The starting design is an antibody Fv modelled against a DUF7848 domain-containing protein.

Target: MSPRAVVRYVAHTVRHAPEGGITYEVFCSAYRCGAESGPQDAQEAAQDWALRHTGRTGHDLFRRVFTDHARVTRTDGPSHDPGRVGPGGGGRP

Starting design: VH: EVQLVESGGGLVQPGGSLRLSCAASGFTIDDAVIHWVRQAPGKGLEWVARIQPDNGYTRYADSVKGRFTISADTSKNTAYLQMNSLRAEDTAVYYCARQPFGSIYSSDNREYWGQGTLVTVSS VL: DIQMTQSPSSLSASVGDRVTITCRASQDLSLIINANLAWYQQKPGKAPKLLIYWTSILESGVPSRFSGSGSGTDFTLTISSLQPEDFATYYCQQRHPRLSTFGQGTKVEIK

The two are predicted to dock like this:
Amino acid sequence: MSPRAVVRYVAHTVRHAPEGGITYEVFCSAYRCGAESGPQDAQEAAQDWALRHTGRTGHDLFRRVFTDHARVTRTDGPSHDPGRVGPGGGGRP
Amino acid sequence: EVQLVESGGGLVQPGGSLRLSCAASGFTIDDAVIHWVRQAPGKGLEWVARIQPDNGYTRYADSVKGRFTISADTSKNTAYLQMNSLRAEDTAVYYCARQPFGSIYSSDNREYWGQGTLVTVSS
Amino acid sequence: DIQMTQSPSSLSASVGDRVTITCRASQDLSLIINANLAWYQQKPGKAPKLLIYWTSILESGVPSRFSGSGSGTDFTLTISSLQPEDFATYYCQQRHPRLSTFGQGTKVEIK
């Protein structure tokens, strides 16, 4: 009798890691312009730079970049439950 | 007429310092990116640094990072390159150049370069 | 870091010749937001002069015999009919807000 292979998925969560903060940047998309806000800790600062840039240049299209960090946490079974009794989870497929 | 004039070049010993100036006329440096580009004798062009005087934001080539500082004084319409810990490989003609924002309100959106100023780093 | 490699290093040509200079980027420029390709002319003892930006757009005042083309990693400057004032060194440049790099140059000499 041939055994069957079993495939299991390990549940995880992906959440924003607030200790990394968020960096906000804008870049003018006009061909030769090359102007940027530089990295900002507040969205309003990057946005205010873009508004001033539009007022001075007439350029109205910007690329926005938001950078943060994420944390992945394993949430299922034996790796999270030290009291669990039974066959080890690592033998699954 | 748009014009850029570099000054402050000269002979300096290794480990020394020099400050270059880029005096601009015919436009306000707040409406452009100002670059420094250098050229060693008989060699090609090397980008060094840029500044946006409107917000003070700067970028540097890896070869000069930590040793050179680009700055601007908008009240004098002038950009600067402070060069510290100079090495023989820093010997070059240093150009400043205007990369205009390309404002729809501007009548002259051409790129202009200065005449260059020679920096010689030698014992 | 994006390296720019030009070829040839030098060439000899006559007035009226069609001249082609190539530039290769070490990375595909179309994959880098706001990266663009420019061409410069430099005569001895003078500052460089911008000819072309964004691969193919002529700077104001540049004669129409100059043209640029290419994409990705491979770019070309063409002079359709070489004039006496075109004997100079030509540089390509990758332009990006974070870092800019030039090719090593191509010297165009009179034959």
């Amino acid at each position: 009798m041939s055994p069957r292979a079993v495939v299991r998925y390990v549940a995880h969560t992906v959440r924003h890691a607030p200790e990394g903060g968020i960096t906000y940047e804008v870049f003018c998309s006009a061909y030769r312009c090359g102007a940027e806000s530089g990295p900002q800790d507040a969205q309003e600062a990057a946005q205010d730079w873009a508004l001033r840039h539009t007022g001075r240049t007439g350029h109205d299209l910007f690329r926005r970049v938001f950078t943060d960090h994420a944390r992945v946490t394993r949430t299922d079974g034996p790796s999270h439950d030290p009291g669990r009794v039974g066959p080890g989870g690592g033998g699954r497929p | 007429e748009v014009q850029l004039v570099e000054s402050g070049g000269g002979l300096v010993q290794p480990g020394g310092s020099l400050r270059l100036s880029c005096a601009a006329s015919g436009f306000t440096i707040d409406d452009a990116v100002i670059h420094w580009v250098r050229q060693a004798p008989g060699k090609g062009l090397e980008w060094v640094a840029r500044i946006q005087p409107d917000n003070g934001y700067t970028r540097y080539a890896d070869s000069v990072k930590g040793r050179f500082t680009i700055s601007a004084d908008t009240s004098k319409n002038t950009a600067y390159l402070q060069m510290n810990s100079l090495r023989a490989e820093d010997t070059a003609v240093y150009y400043c150049a205007r990369q205009p924002f390309g404002s729809i309100y501007s009548s002259d959106n051409r790129e202009y370069w200065g005449q260059g100023t020679l920096v010689t780093v030698s014992s | 870091d994006i390296q720019m490699t030009q070829s040839p290093s030098s060439l000899s040509a006559s007035v009226g010749d069609r001249v082609t200079i190539t530039c290769r980027a070490s990375q595909d420029l179309s994959l880098i937001i706001n990266a663009n390709l420019a061409w410069y002319q430099q005569k001895p003892g003078k500052a460089p002069k911008l000819l072309i930006y964004w691969t193919s757009i002529l700077e104001s005042g540049v004669p129409s015999r100059f043209s640029g083309s290419g994409s990705g990693t491979d770019f070309t400057l063409t002079i359709s009919s070489l004039q006496p004032e075109d004997f100079a060194t030509y540089y390509c440049q990758q332009r990006h807000p974070r870092l800019s790099t030039f090719g090593q140059g191509t010297k165009v000499e009179i034959k």

Binder residues are labelled VH or VL and numbered sequentially along each chain. CDR-H3 rests on the target's Arg56 to His59 stretch, CDR-H2 follows its Gly34 to Pro39 loop, and VL meets its Tyr31 and Arg32. Every structure and every effect on binding described here comes from computational prediction, with nothing measured.

## Trial 1: VL Arg98

Q: What happens on swapping VL arginine 98 to histidine in CDR-L3?

A: Predicted binding is essentially unchanged, so the starting design remains the baseline, the best design so far. Histidine gives up arginine's salt bridge to target Glu25 and finds no lasting partner, while VH Asp30 loses its backbone hydrogen bond to target Arg56. Neither contact seems essential.

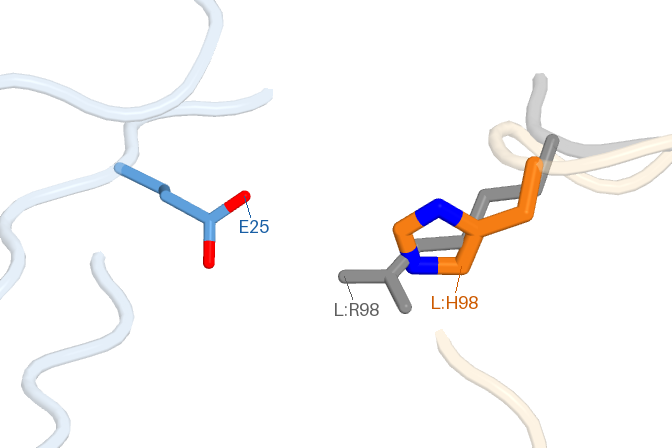
VL arginine 98 to histidine beside target Glu25, with the old side chain gray, the new one orange and the target blue. These views use one predicted model apiece and draw its polar contacts as dashes; the description keeps to bonds found in a majority of the models.

## Trial 2: VH Phe101 and VL Asn34

Q: What about VH phenylalanine 101 to arginine, together with VL asparagine 34 to arginine?

A: Predicted binding is far weaker. In the baseline, Phe101 of CDR-H3 nestles against target Cys33, Ala35, His53 and Thr57, while Asn34 of CDR-L1 grazes target Phe27 and Cys28. The variant cannot be placed reliably. Burying a charge where the ring sits is plausibly costly, but either swap could contribute.

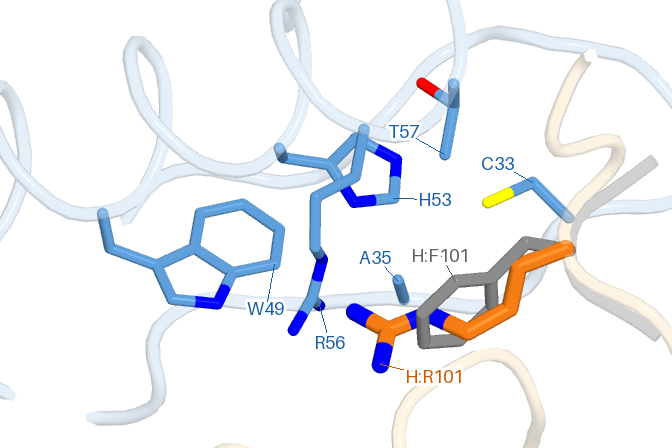
VH phenylalanine 101 to arginine, overlaid on the baseline pose, with target Cys33, Ala35, His53 and Thr57.

## Trial 3: VH Asp30 and Asp54

Q: How do VH aspartate 30 to leucine and VH aspartate 54 to leucine fare together?

A: The pair underperforms in silico. Asp30 in CDR-H1 bonds to target Arg56 through its backbone, and Asp54 in CDR-H2 hydrogen-bonds to target Trp49. Leucine's side chain cannot accept a hydrogen bond, which may matter at 54, though the new pose is uncertain.

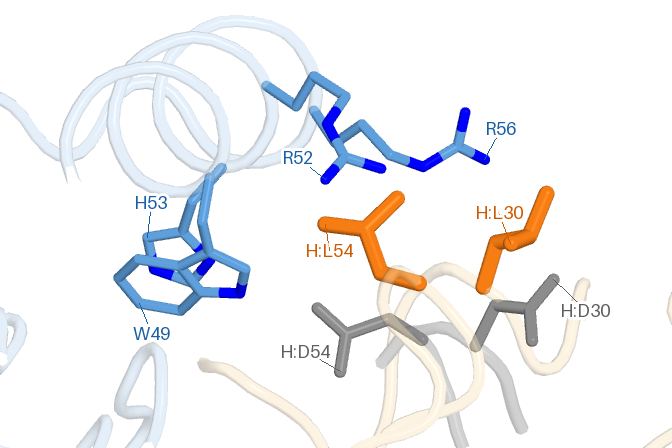
VH aspartates 30 and 54 to leucine, near target Trp49, Arg52, His53 and Arg56.

## Trial 4: VH Arg50 and Asp54

Q: Within CDR-H2, what follows from VH arginine 50 to glutamine plus VH aspartate 54 to tryptophan?

A: This variant is expected to be a much weaker binder, and it has no dependable pose. Glutamine may fall short of the target Gly34 backbone, which Arg50 hydrogen-bonds, and tryptophan may crowd Asp54's partner, target Trp49. The two effects cannot be separated.

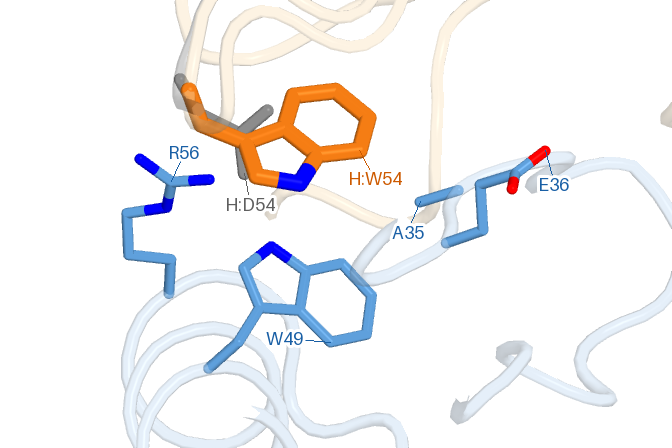
VH aspartate 54 to tryptophan, overlaid on the baseline pose, with target Ala35, Glu36, Trp49 and Arg56.

## Trial 5: VH Phe101

Q: What does VH phenylalanine 101 to proline do on its own?

A: The swap is computed to be strongly unfavorable, and here the cost belongs to a single position. No trustworthy pose emerges, but proline probably cannot fill the space between target Cys33, Ala35, His53 and Thr57, and it may also distort CDR-H3.

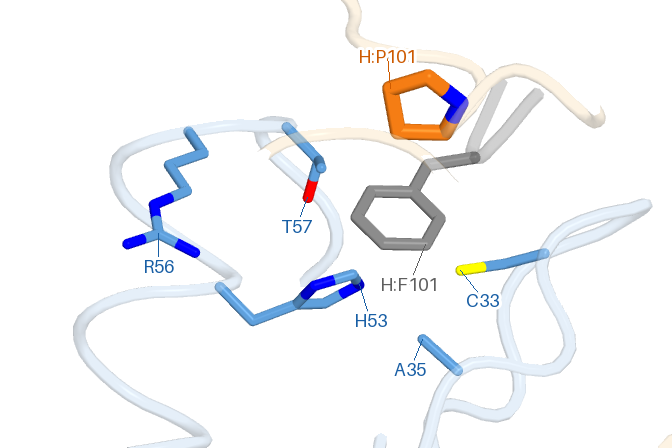
VH phenylalanine 101 to proline among target Cys33, Ala35, His53, Arg56 and Thr57.

## Trial 6: VH Gln52 and VL Ile33

Q: Does it matter if two side chains each lose a carbon, VH glutamine 52 to asparagine and VL isoleucine 33 to valine?

A: The pair is far inferior by the score. Gln52 in CDR-H2 lies against target Ala35 and Glu36 and hydrogen-bonds to the latter's backbone, while Ile33 in CDR-L1 leans on target Arg63. Lost reach at either site could explain the result, although the variant's placement is unresolved.

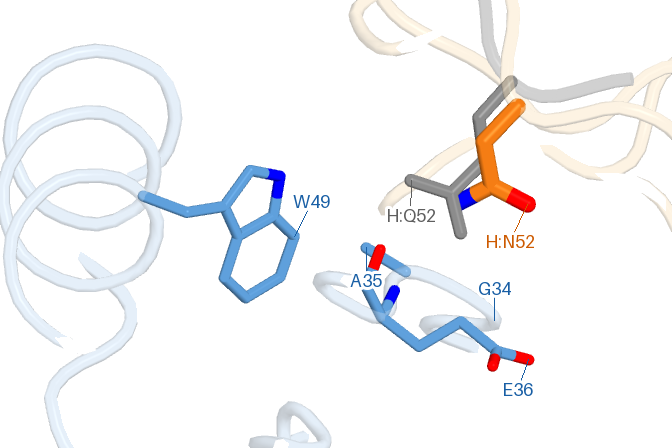
VH glutamine 52 to asparagine beside target Gly34, Ala35, Glu36 and Trp49.

## Trial 7: VH Asp54 and VL Asn34

Q: What comes of VH aspartate 54 to asparagine with VL asparagine 34 to phenylalanine?

A: Predicted binding is weaker. VL Phe34 turns a glancing touch into packing against target Phe27, Ser29 and Arg63. However, VH Asn54 loses the bond to target Trp49 and only brushes target Arg56, and VH Asn55 stops packing against that tryptophan. These losses may outweigh the gain.

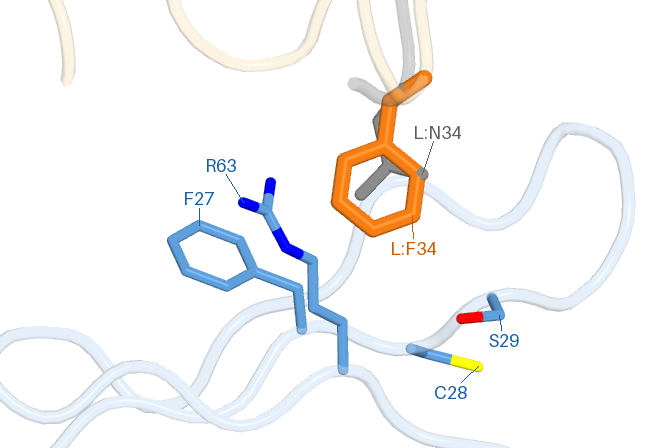
VL asparagine 34 to phenylalanine with target Phe27, Cys28, Ser29 and Arg63.

## Trial 8: VH Gly102

Q: How does CDR-H3 take VH glycine 102 to proline?

A: The swap is computed to be unfavorable. Proline keeps the backbone hydrogen bond to target His59 and adds packing against target Arg32, Cys33 and His59, so the contacts do not explain the decline. Perhaps the loop needs glycine's small size or flexibility.

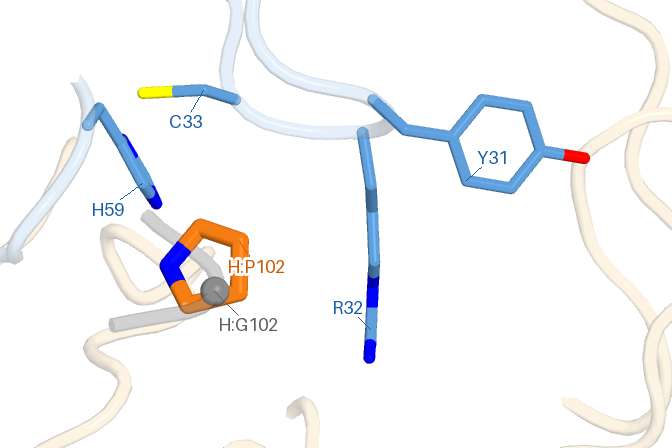
VH glycine 102 to proline near target Tyr31, Arg32, Cys33 and His59.

## Trial 9: VH Phe101 and VL Glu59

Q: And VH phenylalanine 101 to leucine, combined with VL glutamate 59 to glutamine?

A: The design is expected to be a weaker binder, and its pose is unclear. Leucine stays hydrophobic but offers less surface than the ring, while neutral glutamine in CDR-L2 cannot keep the salt bridge to target Arg32. Either could be responsible.

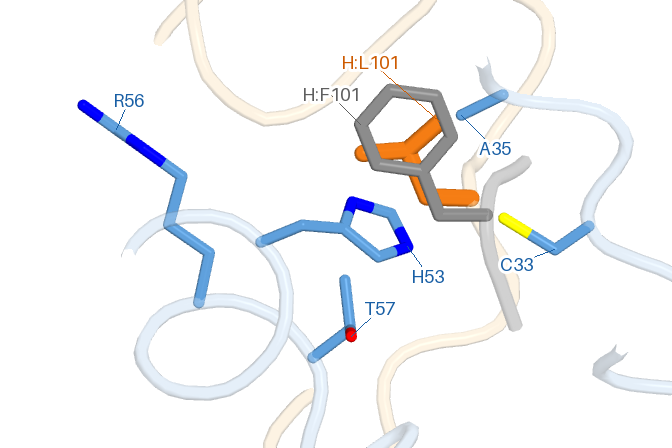
VH phenylalanine 101 to leucine among target Cys33, Ala35, His53, Arg56 and Thr57.

## Trial 10: VL Ile33 and Tyr53

Q: What is the effect of VL isoleucine 33 to leucine alongside VL tyrosine 53 to tryptophan, a framework swap?

A: The pair performs about level in silico, and the starting design is kept. Leucine meets target Arg63 as isoleucine does. Tryptophan preserves the packing against target Arg32 and extends it to target Tyr31, so added contact need not bring a predicted gain.

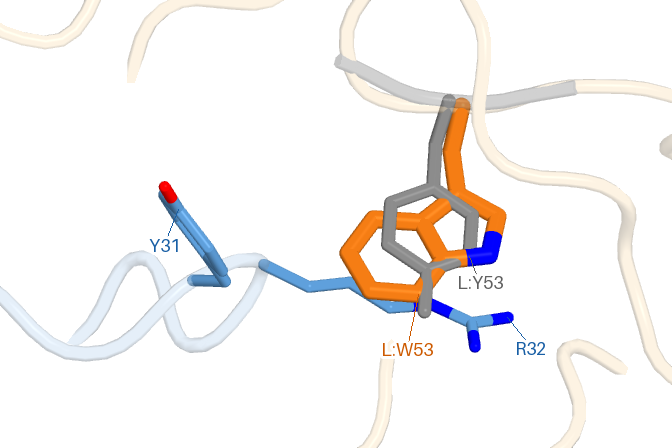
VL tyrosine 53 to tryptophan beside target Tyr31 and Arg32.

## Trial 11: VL Arg95

Q: Where does VL arginine 95 to asparagine, in CDR-L3, leave the design?

A: Predicted binding is stronger, and this variant becomes the baseline. Neither residue holds a steady contact with the target, so the cause is not evident. Removing a positive charge might ease the approach of target Arg32 or help the binder's loops settle.

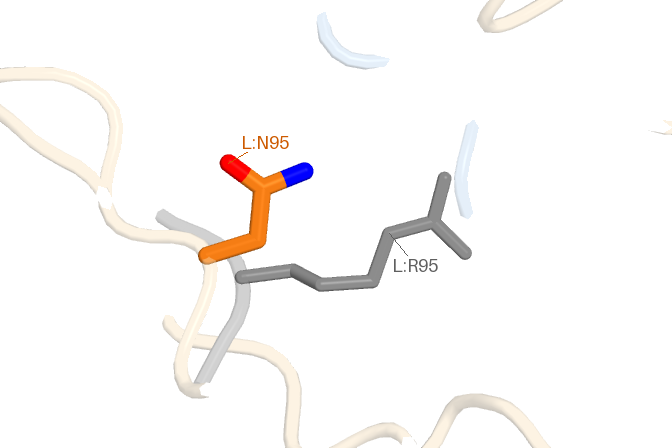
VL arginine 95 to asparagine, with no target residue near enough to draw.

## Trial 12: VH Tyr57 and Ser107

Q: On this baseline, what do VH tyrosine 57 to valine and VH serine 107 to aspartate do?

A: The pair outperforms in silico, and both swaps are carried forward. Valine in CDR-H2 still touches target Glu36 and Gly38 but lets go of target Pro39. Position 107 in CDR-H3 has no persistent target contact before or after. The salt bridge from VL Arg98 to target Glu25, seen at the start, reappears. The tyrosine ring seems dispensable, but neither swap can be credited alone.

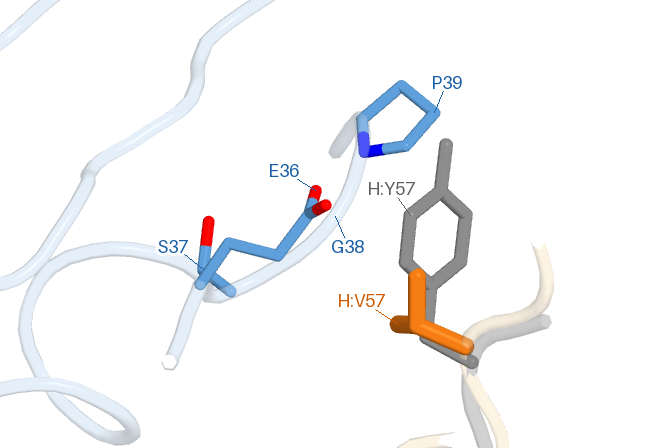
VH tyrosine 57 to valine along target Glu36, Ser37, Gly38 and Pro39.

## Trial 13: VH Thr28 and Gly102

Q: How about VH threonine 28 to aspartate with VH glycine 102 to tyrosine?

A: The variant is inferior by the score and is set aside. Position 28 in CDR-H1 engages no target residue steadily either way. Tyrosine retains the backbone bond to target His59 and adds packing and a hydrogen bond to target Arg32, but VH Asn109 loses its backbone bond to that arginine. As with proline, bulk at 102 may be unwelcome, though the aspartate could contribute.

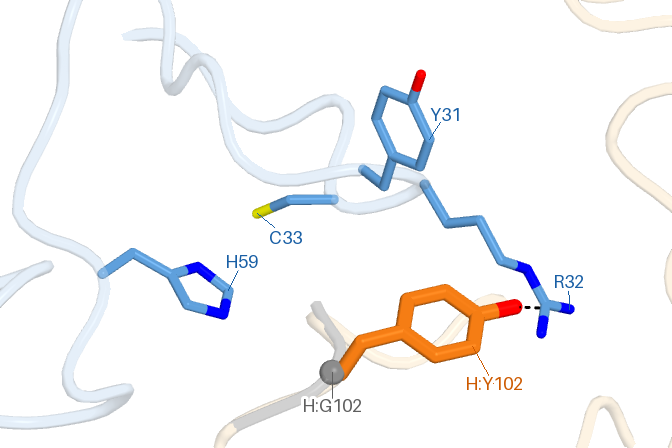
VH glycine 102 to tyrosine near target Tyr31, Arg32, Cys33 and His59.

## Trial 14: VL Asn36 and His96

Q: What results from VL asparagine 36 to aspartate in CDR-L1 and VL histidine 96 to serine in CDR-L3?

A: The pair is computed to be favorable and joins the baseline. Neither original residue has a stable target contact, nor does the serine, but Asp36 lies against target Arg32 and forms a salt bridge with it. That arginine also gains a salt bridge to VH Glu111 and hydrogen bonds to VL Tyr40 and VL Gln93, while releasing VH Asn109 and VL Glu59. VH Asp30 loses its bond to target Arg56. A more complete polar pocket around the arginine plausibly explains the gain, though the serine's share is unknown.

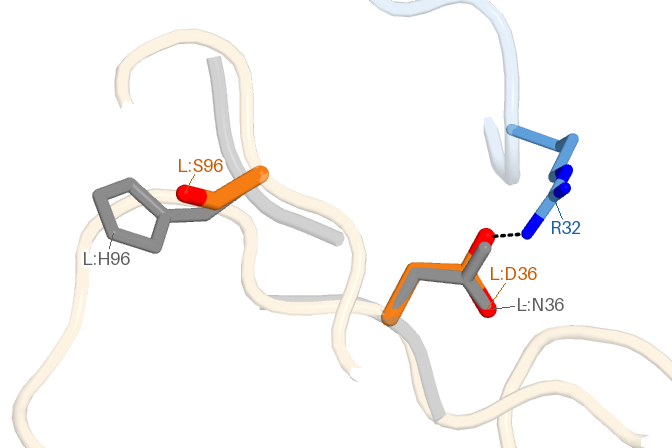
VL asparagine 36 to aspartate and VL histidine 96 to serine, with target Arg32.

## Trial 15: VH Val57

Q: What changes with VH valine 57 to leucine?

A: Predicted binding stays about the same, so valine remains. Leucine covers the same target residues, Glu36 and Gly38. VL Pro97 gains contact with target Glu36, while VH Asn55 loses its packing against target Trp49 and VH Arg59 its salt bridge to target Glu25. These shifts may roughly cancel.

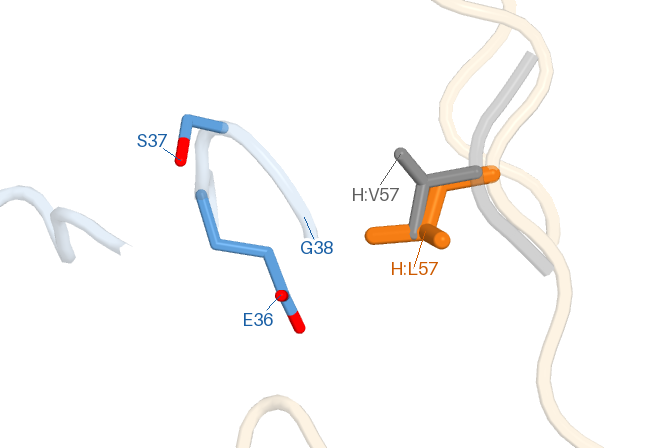
VH valine 57 to leucine along target Glu36, Ser37 and Gly38.

## What the target wants

The best design is the one from trial 14, expected to be a far stronger binder than the start. It carries VH Val57 and Asp107, with VL Asp36, Asn95 and Ser96.

Final design: VH: EVQLVESGGGLVQPGGSLRLSCAASGFTIDDAVIHWVRQAPGKGLEWVARIQPDNGVTRYADSVKGRFTISADTSKNTAYLQMNSLRAEDTAVYYCARQPFGSIYSDDNREYWGQGTLVTVSS VL: DIQMTQSPSSLSASVGDRVTITCRASQDLSLIINADLAWYQQKPGKAPKLLIYWTSILESGVPSRFSGSGSGTDFTLTISSLQPEDFATYYCQQNSPRLSTFGQGTKVEIK

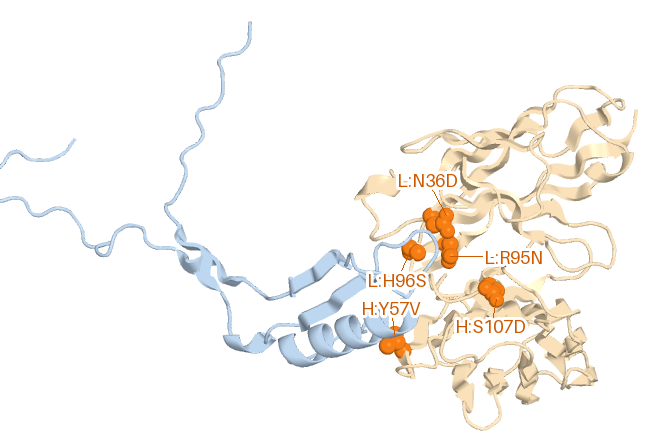
The final complex, with the target pale blue, the binder pale orange and side chains that differ from the start as orange spheres.

The predictions favor an acidic, polar pocket for target Arg32. VL Asp36 and VH Glu111 supply charge, VL Tyr40 and Gln93 supply hydrogen bonds, and VL Leu50 and Tyr53 provide packing. In CDR-H3 they favor the aromatic Phe101 followed by the small Gly102, with Ser103 to Tyr105 lying along target Arg56 to Gly58.

They also favor keeping CDR-H2's polar contacts: VH Arg50, Gln52 and Asn55 bonding to the target backbone at Gly34 and Glu36, and VH Asp54 to target Trp49, although the evidence comes from paired swaps and Asn55 is untested. A modest aliphatic side chain suffices at VH 57, and asparagine is preferred to arginine at VL 95 despite making no steady contact.

The predictions argue against replacing VH Phe101 or Asp54, enlarging VH Gly102 and, less certainly, shortening the side chains that reach the target backbone. Extra packing alone is a poor guide to predicted binding here.